Antibody recognition of a bacterial threonine dehydratase

The target was threonine dehydratase from Bacillus solimangrovi, possibly a single domain of it.

Target sequence: MEYSLNCKNSALPCQVIVDEDNGRFMLRNADTSGEYFNSLEQMVLWIQENWHNEDFHDPAEFQQMCKALKGAVHL

Starting antibody Fv, with heavy chain (HC) and light chain (LC) each numbered sequentially: VH: QVQLVQSGAELKKPGSSVKVSCKASGYDIALYFNNWVKQAPGQGLEWIGRIFGLYDSIHYNQDFKDKATLTVDKSTNTAYMELSSLRSEDTAVYYCARSEQGVLADWGQGTLVTVSS VL: DIQMTQSPSTLSASVGDRVTITCKASENIKSRLSWYQQKPGKAPKLLIYGASTLQTGVPSRFSGSGSGTDFTLTISSLQPDDFATYYCGQDKNRPYTFGQGTKVEVK

Folding the sequences together gives this model.
Amino acid sequence: MEYSLNCKNSALPCQVIVDEDNGRFMLRNADTSGEYFNSLEQMVLWIQENWHNEDFHDPAEFQQMCKALKGAVHL
Amino acid sequence: QVQLVQSGAELKKPGSSVKVSCKASGYDIALYFNNWVKQAPGQGLEWIGRIFGLYDSIHYNQDFKDKATLTVDKSTNTAYMELSSLRSEDTAVYYCARSEQGVLADWGQGTLVTVSS
Amino acid sequence: DIQMTQSPSTLSASVGDRVTITCKASENIKSRLSWYQQKPGKAPKLLIYGASTLQTGVPSRFSGSGSGTDFTLTISSLQPDDFATYYCGQDKNRPYTFGQGTKVEVK
């Protein structure tokens, strides 16, 4: 699954890529810096710590993504 | 229906310890930060720390790092805070609260801890 | 640590009054501010997050404004249910910190 979110103060979107079949969990910030994770759970934690509603033009879209990611976690 | 239910009031002697529980329902505690907040009698709110239930991502207010220990039991969907070496200034209501991105949206009912001789 | 200073400490008001409470941060916290309501013997209740976003289920007479260091909670027409203590809290930096509270009481 992929998400692209329009960030405030940047022309470039934030991106989230979840490829469970290949164990690839990565995101890119609006400044093009990237983060890689060993699991979806680690990605969820990182987003909780580093991304905020105020960073996005559409906070509801951001929250919908967060909910979808948490729903995909296998416990 | 997100709900946090805390353990009952405690009366403790100085030098002892107490473990306060916070049982979550309506969500998986492993996927959120659980926070603890102190409110001394007649006082405001003081953040103690938070724990992400699935990992050892624990952050303490420096003022509490030698006082409080935060844990989570995922099998019972319950967060815990242990307060050690209790003193009279530890007398307070202690709240657990669930956060997303630092916003404390859901709170337990509070647990009164009274420390007296 | 970021200090949060609320004013006034106590506010006497009547039903129907417009109530304004201010919160000042010791440094720029962008919009990382929430407002909480607390009644005696009860847990705090989130009213507003992100300085101005109303929490689901909170009456529209509550509104928040501000960014940077200066923030305001407004109750457009005070209701009997609104007599309580209000706290601002920041989540820009850990430790999270709160204002010392504003008690809104019956005039």

All structures and changes in binding described here were predicted by computation, and none was measured.

1. Replacing LC tyrosine 96 with asparagine left predicted affinity essentially unchanged. Neither side chain held a lasting contact with the target from this position in CDR-L3, which suggested that the aromatic ring contributed little to recognition. The starting design remained the incumbent, the best design so far and the parent of the next mutant.

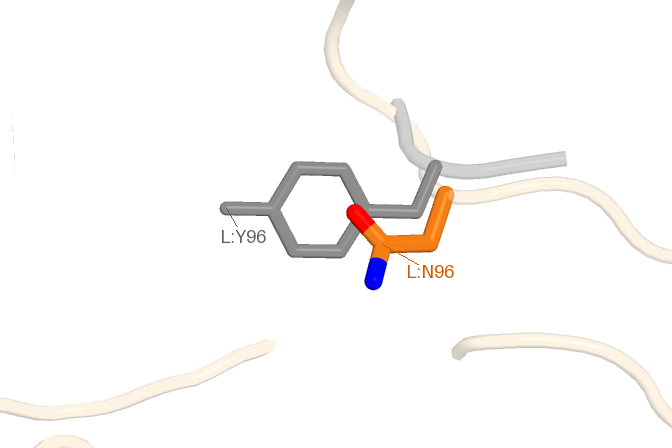
LC tyrosine 96 to asparagine, with the old side chain gray and the new one orange; target residues, blue in close-ups, are too distant to appear here. Dashes in these pictures mark polar contacts in a single prediction; the text follows the consensus of the predictions, so the two can differ.

2. The change of HC leucine 31 to isoleucine was expected to reduce affinity and was dropped. Leucine, in CDR-H1, had rested against target Lys70 and Val73, whereas the mutant could not be placed reliably. Isoleucine is equally large but branches nearer the backbone, so shape was a plausible cause.

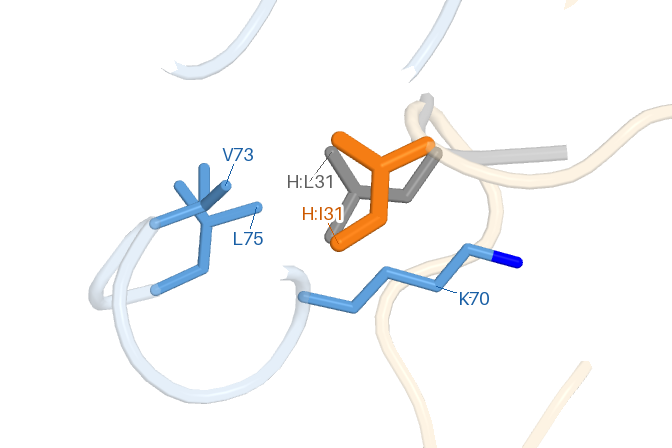
HC leucine 31 to isoleucine, beside target Lys70, Val73 and Leu75.

3. With HC histidine 59 changed to arginine, the antibody was far less likely to bind, by the model. The CDR-H2 histidine had only grazed target Glu49. Although arginine can pair with glutamate, no dependable complex emerged, and the contacts did not explain so large a loss. The incumbent stood.

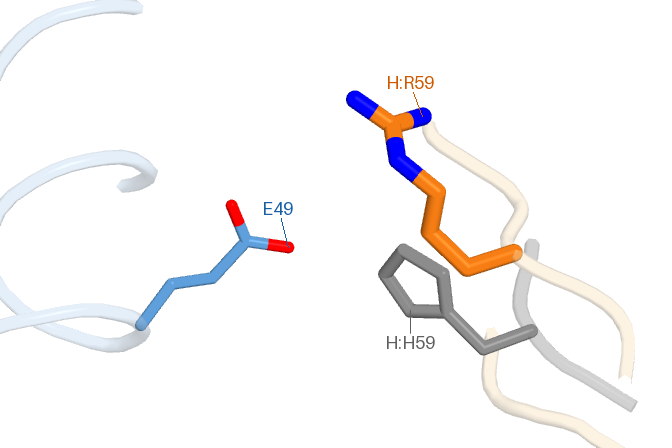
HC histidine 59 to arginine, near target Glu49.

4. A mutant combining HC asparagine 34 to threonine, HC tyrosine 55 to arginine and HC serine 57 to isoleucine was expected to reduce affinity and was set aside. In CDR-H2, HC Tyr55 had hydrogen-bonded to target Ser39 and lain against Glu41, Gln42 and Leu45, while HC Ser57 had touched target Leu45 and hydrogen-bonded to Glu49. HC Asn34 had no regular partner on the target. The mutant's placement was uncertain, and no single replacement could be blamed.

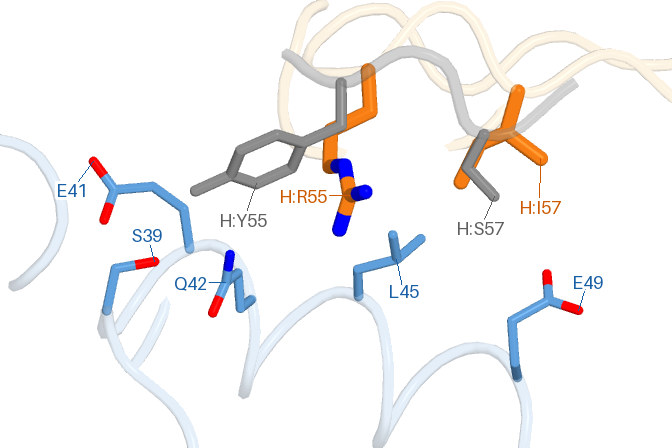
HC tyrosine 55 to arginine and HC serine 57 to isoleucine, with target Ser39, Glu41, Gln42, Leu45 and Glu49.

5. Changing HC leucine 31 to phenylalanine made little difference to expected affinity, and leucine stayed. The ring kept the contacts with target Lys70 and Val73 and also reached Leu75. Elsewhere, HC Leu54 gained target Val73, and HC Tyr55 traded contact with target Glu41 for a hydrogen bond to Gln42. However, HC Tyr32 parted from target Lys70, and HC Ser57 lost its bond to target Glu49. Gains and losses apparently balanced.

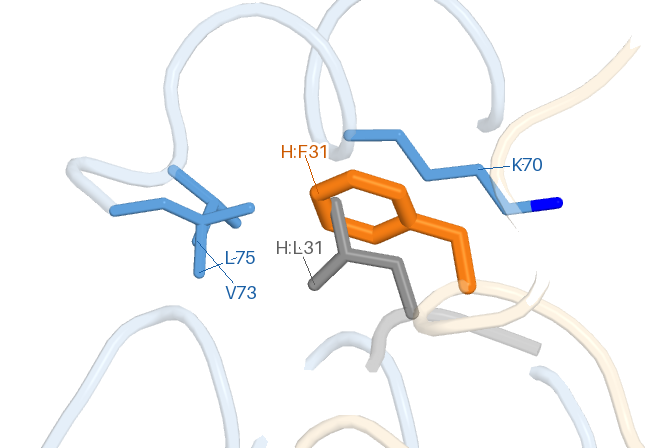
HC leucine 31 to phenylalanine, beside target Lys70, Val73 and Leu75.

6. Together, HC aspartate 28 to threonine and HC tyrosine 55 to glutamate were expected to enhance affinity greatly, and this mutant became the incumbent. Threonine, in CDR-H1, met target Leu75 as aspartate had. Glutamate stayed against target Glu41 and Leu45 but gave up Ser39 and Gln42, and the hydrogen bond from HC Ser57 to target Glu49 disappeared. Removing a charge beside the nonpolar target Leu75 may have helped, but the contacts neither explained the gain nor showed which replacement supplied it.

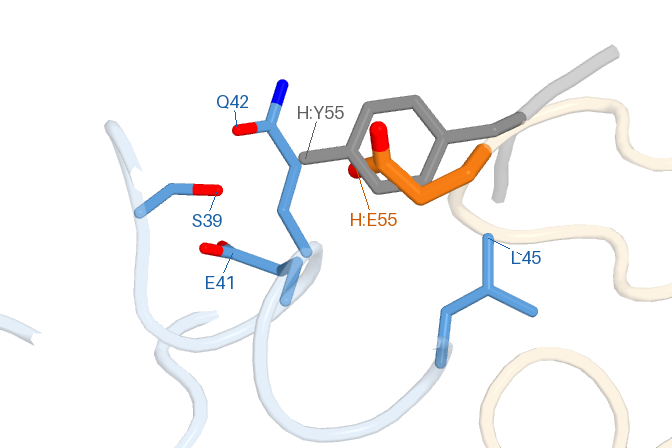
HC tyrosine 55 to glutamate, with target Ser39, Glu41, Gln42 and Leu45.

7. The mutant carrying HC serine 57 to valine, HC glutamine 101 to asparagine and LC proline 95 to threonine was more likely to bind, by the model, and all three replacements were kept. In CDR-H3, the glutamine side chain had hydrogen-bonded to target Gln48 and Gln63. The shorter asparagine bonded instead to the target backbone at Ile47 and Trp51, retaining a main-chain bond to Gln48 and contact with His52 and Phe62. Valine offered target Leu45 a nonpolar neighbor, while LC position 95 had no steady contact in either form. LC Arg94 gained a salt bridge to target Glu49 and LC Tyr49 met target Asn53, although HC Leu54 left target Leu75. The credit could not be divided among the replacements.

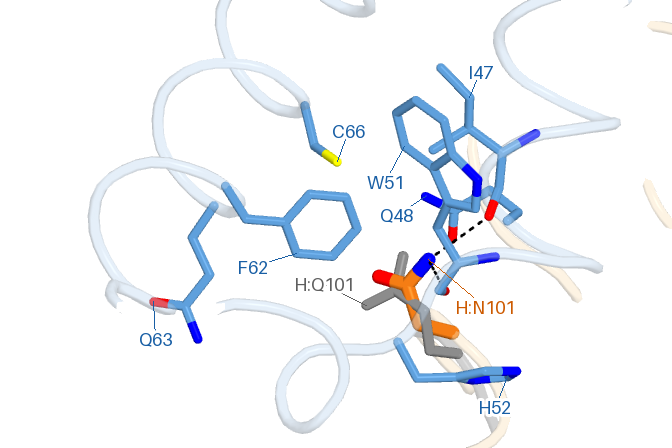
HC glutamine 101 to asparagine, among target Ile47, Gln48, Trp51, His52, Phe62 and Gln63.

8. A large reduction in affinity was expected from HC leucine 31 to arginine with LC tyrosine 49 to isoleucine, and neither was retained. The leucine had lain against target Lys70 and Val73, and the framework tyrosine against target Asn53. The model found no convincing arrangement for the mutant. A positive charge beside target Lys70 may have been unfavorable, though loss of the tyrosine could also have mattered.

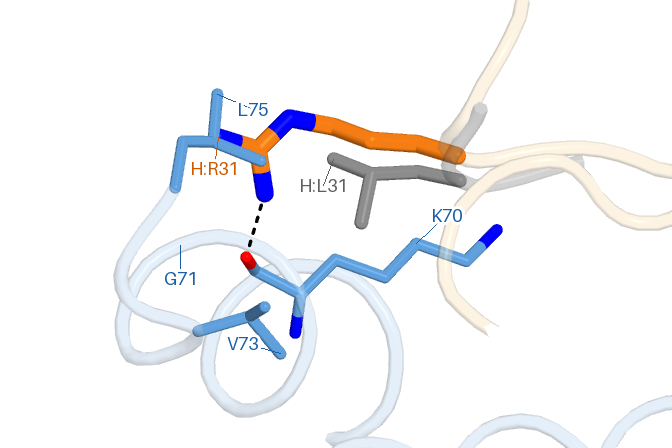
HC leucine 31 to arginine, beside target Lys70, Gly71, Val73 and Leu75.

9. Replacement of LC aspartate 91 with serine was expected to enhance affinity and was carried forward. Neither residue, in CDR-L3, engaged the target steadily, but LC Arg32 acquired a salt bridge to target Asp55. Removing a negative charge may have freed that arginine or eased the approach to the acidic target pair Glu54 and Asp55.

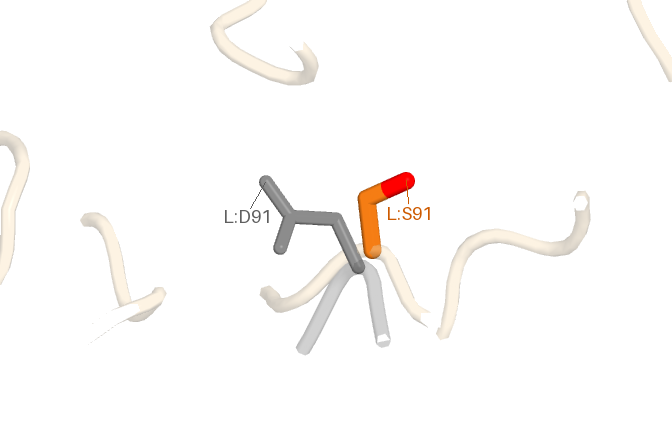
LC aspartate 91 to serine, with no target residue near enough to draw.

10. Changing HC leucine 104 to isoleucine made binding more likely, by the model, and gave a new incumbent. This CDR-H3 position lacked a persistent target contact before and after, so the contacts offered no explanation. An indirect effect on the shape of the loop was one possibility.

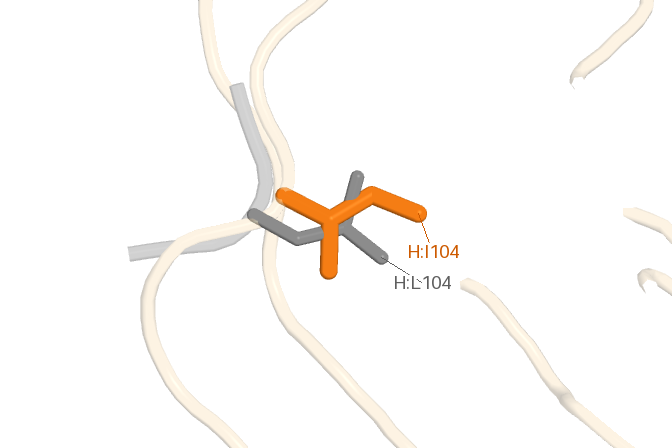
HC leucine 104 to isoleucine, with no target residue within drawing range.

11. The combination of HC leucine 54 to glycine, HC glutamate 55 to tyrosine and LC arginine 32 to lysine was expected to reduce affinity sharply and was rejected. Leucine had leaned on target Glu41 and Val73, whereas glycine scarcely reached Glu41. Tyrosine kept target Leu45, left Glu41 and hydrogen-bonded to Ser39 and Gln42. Lysine, in CDR-L1, touched target His52 and Glu54 but lacked arginine's hydrogen bond to His52 and salt bridges to Glu54 and Asp55. The losses seemingly outweighed the new hydrogen bonds.

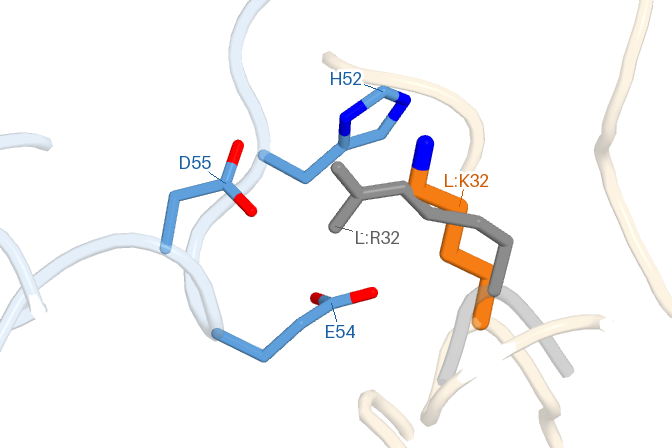
LC arginine 32 to lysine, facing target His52, Glu54 and Asp55.

12. After the change of HC asparagine 101 to aspartate, the antibody was much less likely to bind, by the model. Asparagine's bonds to target Ile47, Gln48 and Trp51 and its contact with Phe62 gave way to bonds with His52 and Asn53. HC Phe33, LC Arg32 and LC Tyr49 also lost target Gln48, Asp55 and Asn53, respectively, though HC Leu31 gained a main-chain bond to target Lys70. Aspartate has nearly the same shape but cannot donate hydrogen bonds to backbone carbonyls, which probably explained the shift. Asparagine was kept.

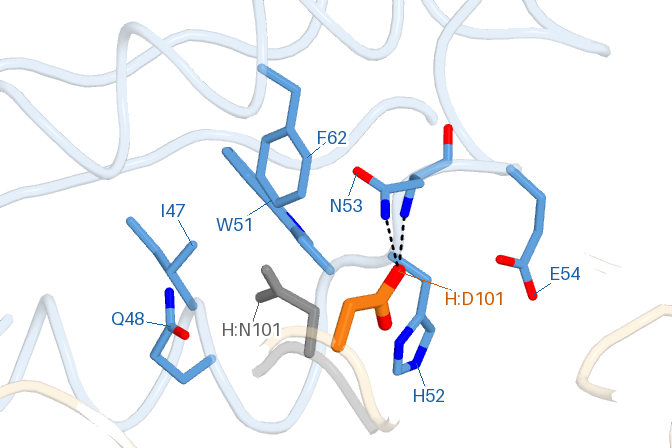
HC asparagine 101 to aspartate, among target Ile47, Gln48, Trp51, His52, Asn53 and Phe62.

13. Pairing HC glutamate 100 to aspartate with LC serine 91 to glycine left expected affinity about level, so the incumbent stayed. The shorter CDR-H3 acid preserved the salt bridge to target Lys70 and added a hydrogen bond to Gln48. Glycine, like serine, had no lasting contact. HC Asn101 gained a bond to target Gln63, while HC Phe33 lost target Gln48. Either acid appeared able to serve the lysine.

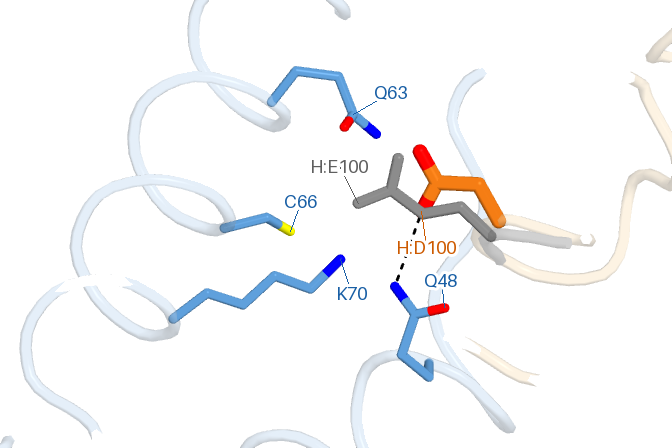
HC glutamate 100 to aspartate, with target Gln48, Gln63, Cys66 and Lys70.

14. A mutant with HC threonine 28 to proline, HC phenylalanine 52 to tyrosine and LC glycine 50 to arginine was far less likely to bind, by the model, and was discarded. The CDR-H2 phenylalanine had pressed against target Leu45, while the threonine and glycine had merely brushed target Leu75 and Glu54, respectively. Without a trustworthy mutant structure, a constrained loop, a hydroxyl in a nonpolar contact and crowding by arginine all remained possible causes.

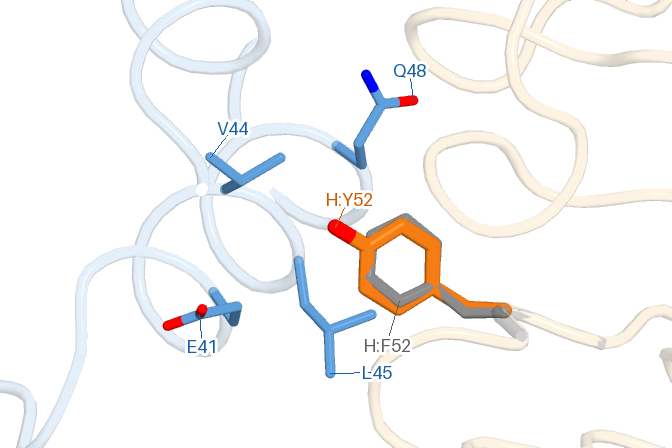
HC phenylalanine 52 to tyrosine, overlaid on the incumbent's pose, with target Glu41, Val44, Leu45 and Gln48.

15. Replacing HC glutamate 100 with tyrosine was expected to reduce affinity severely, and glutamate was retained. The acid had formed a salt bridge with target Lys70, which a bulky neutral ring cannot reproduce. Lost charge pairing or crowding was a reasonable inference, although the mutant's orientation on the target was unresolved.

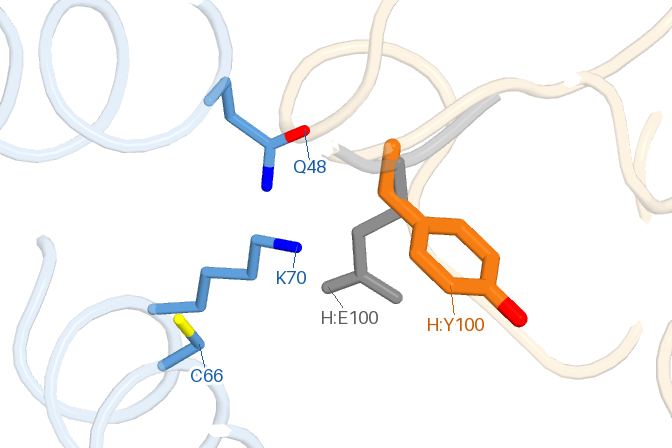
HC glutamate 100 to tyrosine, overlaid on the incumbent's pose, with target Gln48, Cys66 and Lys70.

16. Made together, HC glutamate 100 to aspartate, HC asparagine 101 to glutamine and LC arginine 32 to lysine were expected to reduce affinity greatly, and none was adopted. Aspartate still paired with target Lys70. Glutamine bonded to target Gln63 in place of the Ile47 and Trp51 backbone. Lysine kept the salt bridges to target Glu54 and Asp55 but lost the hydrogen bond to His52. HC Phe33 also left target Gln48, and LC Tyr49 left target Asn53. Since aspartate had been tolerated in mutant 13, the other two replacements were the likelier causes.

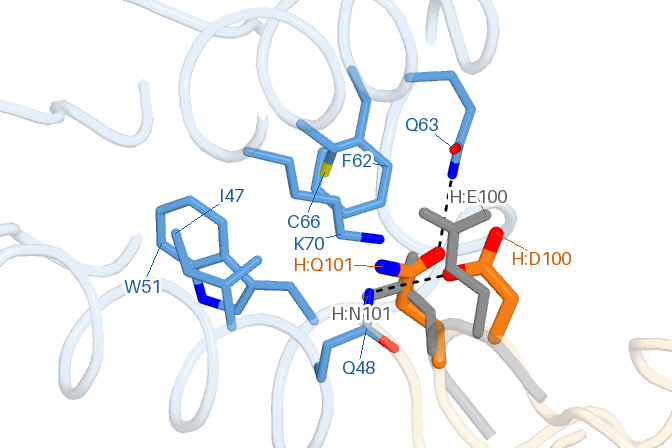
HC asparagine 101 to glutamine and HC glutamate 100 to aspartate, among target Ile47, Gln48, Trp51, Phe62, Gln63 and Lys70.

17. With LC arginine 94 changed to glycine, the antibody was about as likely to bind as before, by the model, and the incumbent held. The salt bridge from CDR-L3 to target Glu49 vanished, while HC Asn101 gained a hydrogen bond to target Gln63. Either the bridge was worth little or the new bond compensated.

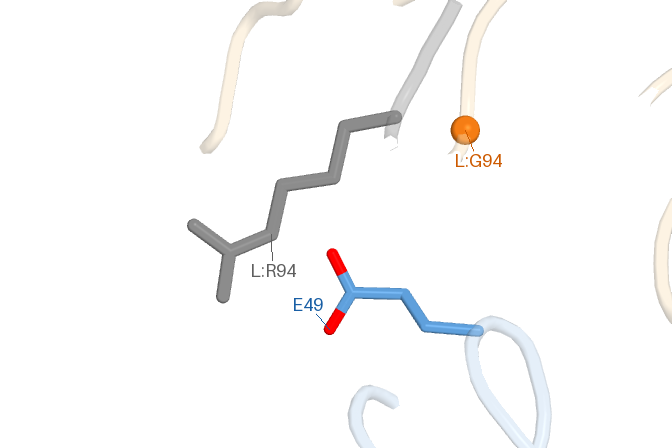
LC arginine 94 to glycine, near target Glu49.

18. No appreciable change in affinity was expected from LC arginine 94 to lysine, and arginine stayed. Lysine kept the charge but only skimmed target Glu49, and HC Asn101 again bonded to target Gln63. As with glycine, the salt bridge seemed dispensable.

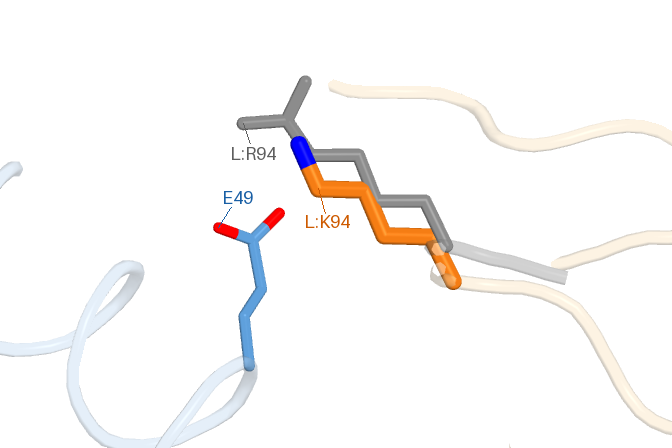
LC arginine 94 to lysine, near target Glu49.

The best design overall was mutant 10, which was far more likely to bind than the starting antibody, by the model. It had acquired HC Thr28, Glu55, Val57, Asn101 and Ile104, together with LC Ser91 and Thr95.

Final sequence: VH: QVQLVQSGAELKKPGSSVKVSCKASGYTIALYFNNWVKQAPGQGLEWIGRIFGLEDVIHYNQDFKDKATLTVDKSTNTAYMELSSLRSEDTAVYYCARSENGVIADWGQGTLVTVSS VL: DIQMTQSPSTLSASVGDRVTITCKASENIKSRLSWYQQKPGKAPKLLIYGASTLQTGVPSRFSGSGSGTDFTLTISSLQPDDFATYYCGQSKNRTYTFGQGTKVEVK

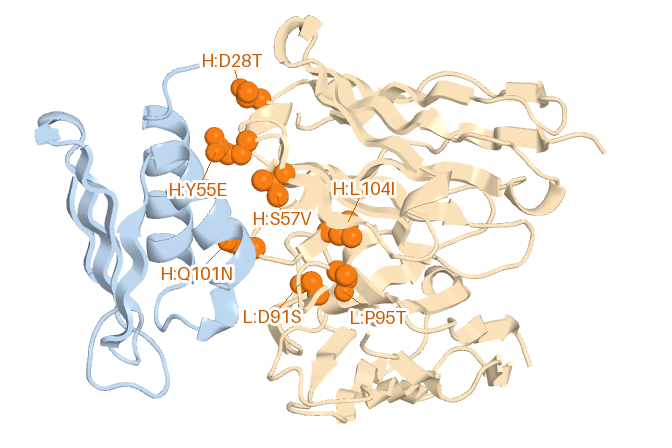
The whole final complex, with the target pale blue, the antibody pale orange and the side chains that differ from the start as orange spheres.

Against this target, the predictions favored a short neutral amide at HC 101, bonded to the target backbone at Ile47 and Trp51, beside an acid at HC 100 paired with target Lys70. Around these, they favored nonpolar and aromatic side chains: HC Phe33, Phe52 and Val57 on target Leu45, and HC Leu31, Tyr32 and Leu54 around target Lys70 and Val73. Arginine appeared preferable to lysine at LC 32, facing target His52, Glu54 and Asp55, and glutamate to tyrosine at HC 55, though both preferences, like that for HC Val57, rested on combined replacements. Away from direct contact, the predictions favored a small uncharged residue at LC 91 and isoleucine at HC 104, while LC 94 and LC 96 tolerated the changes tried. They argued against aspartate at HC 101, tyrosine at HC 100, arginine at HC 59, and isoleucine or, less certainly, arginine at HC 31.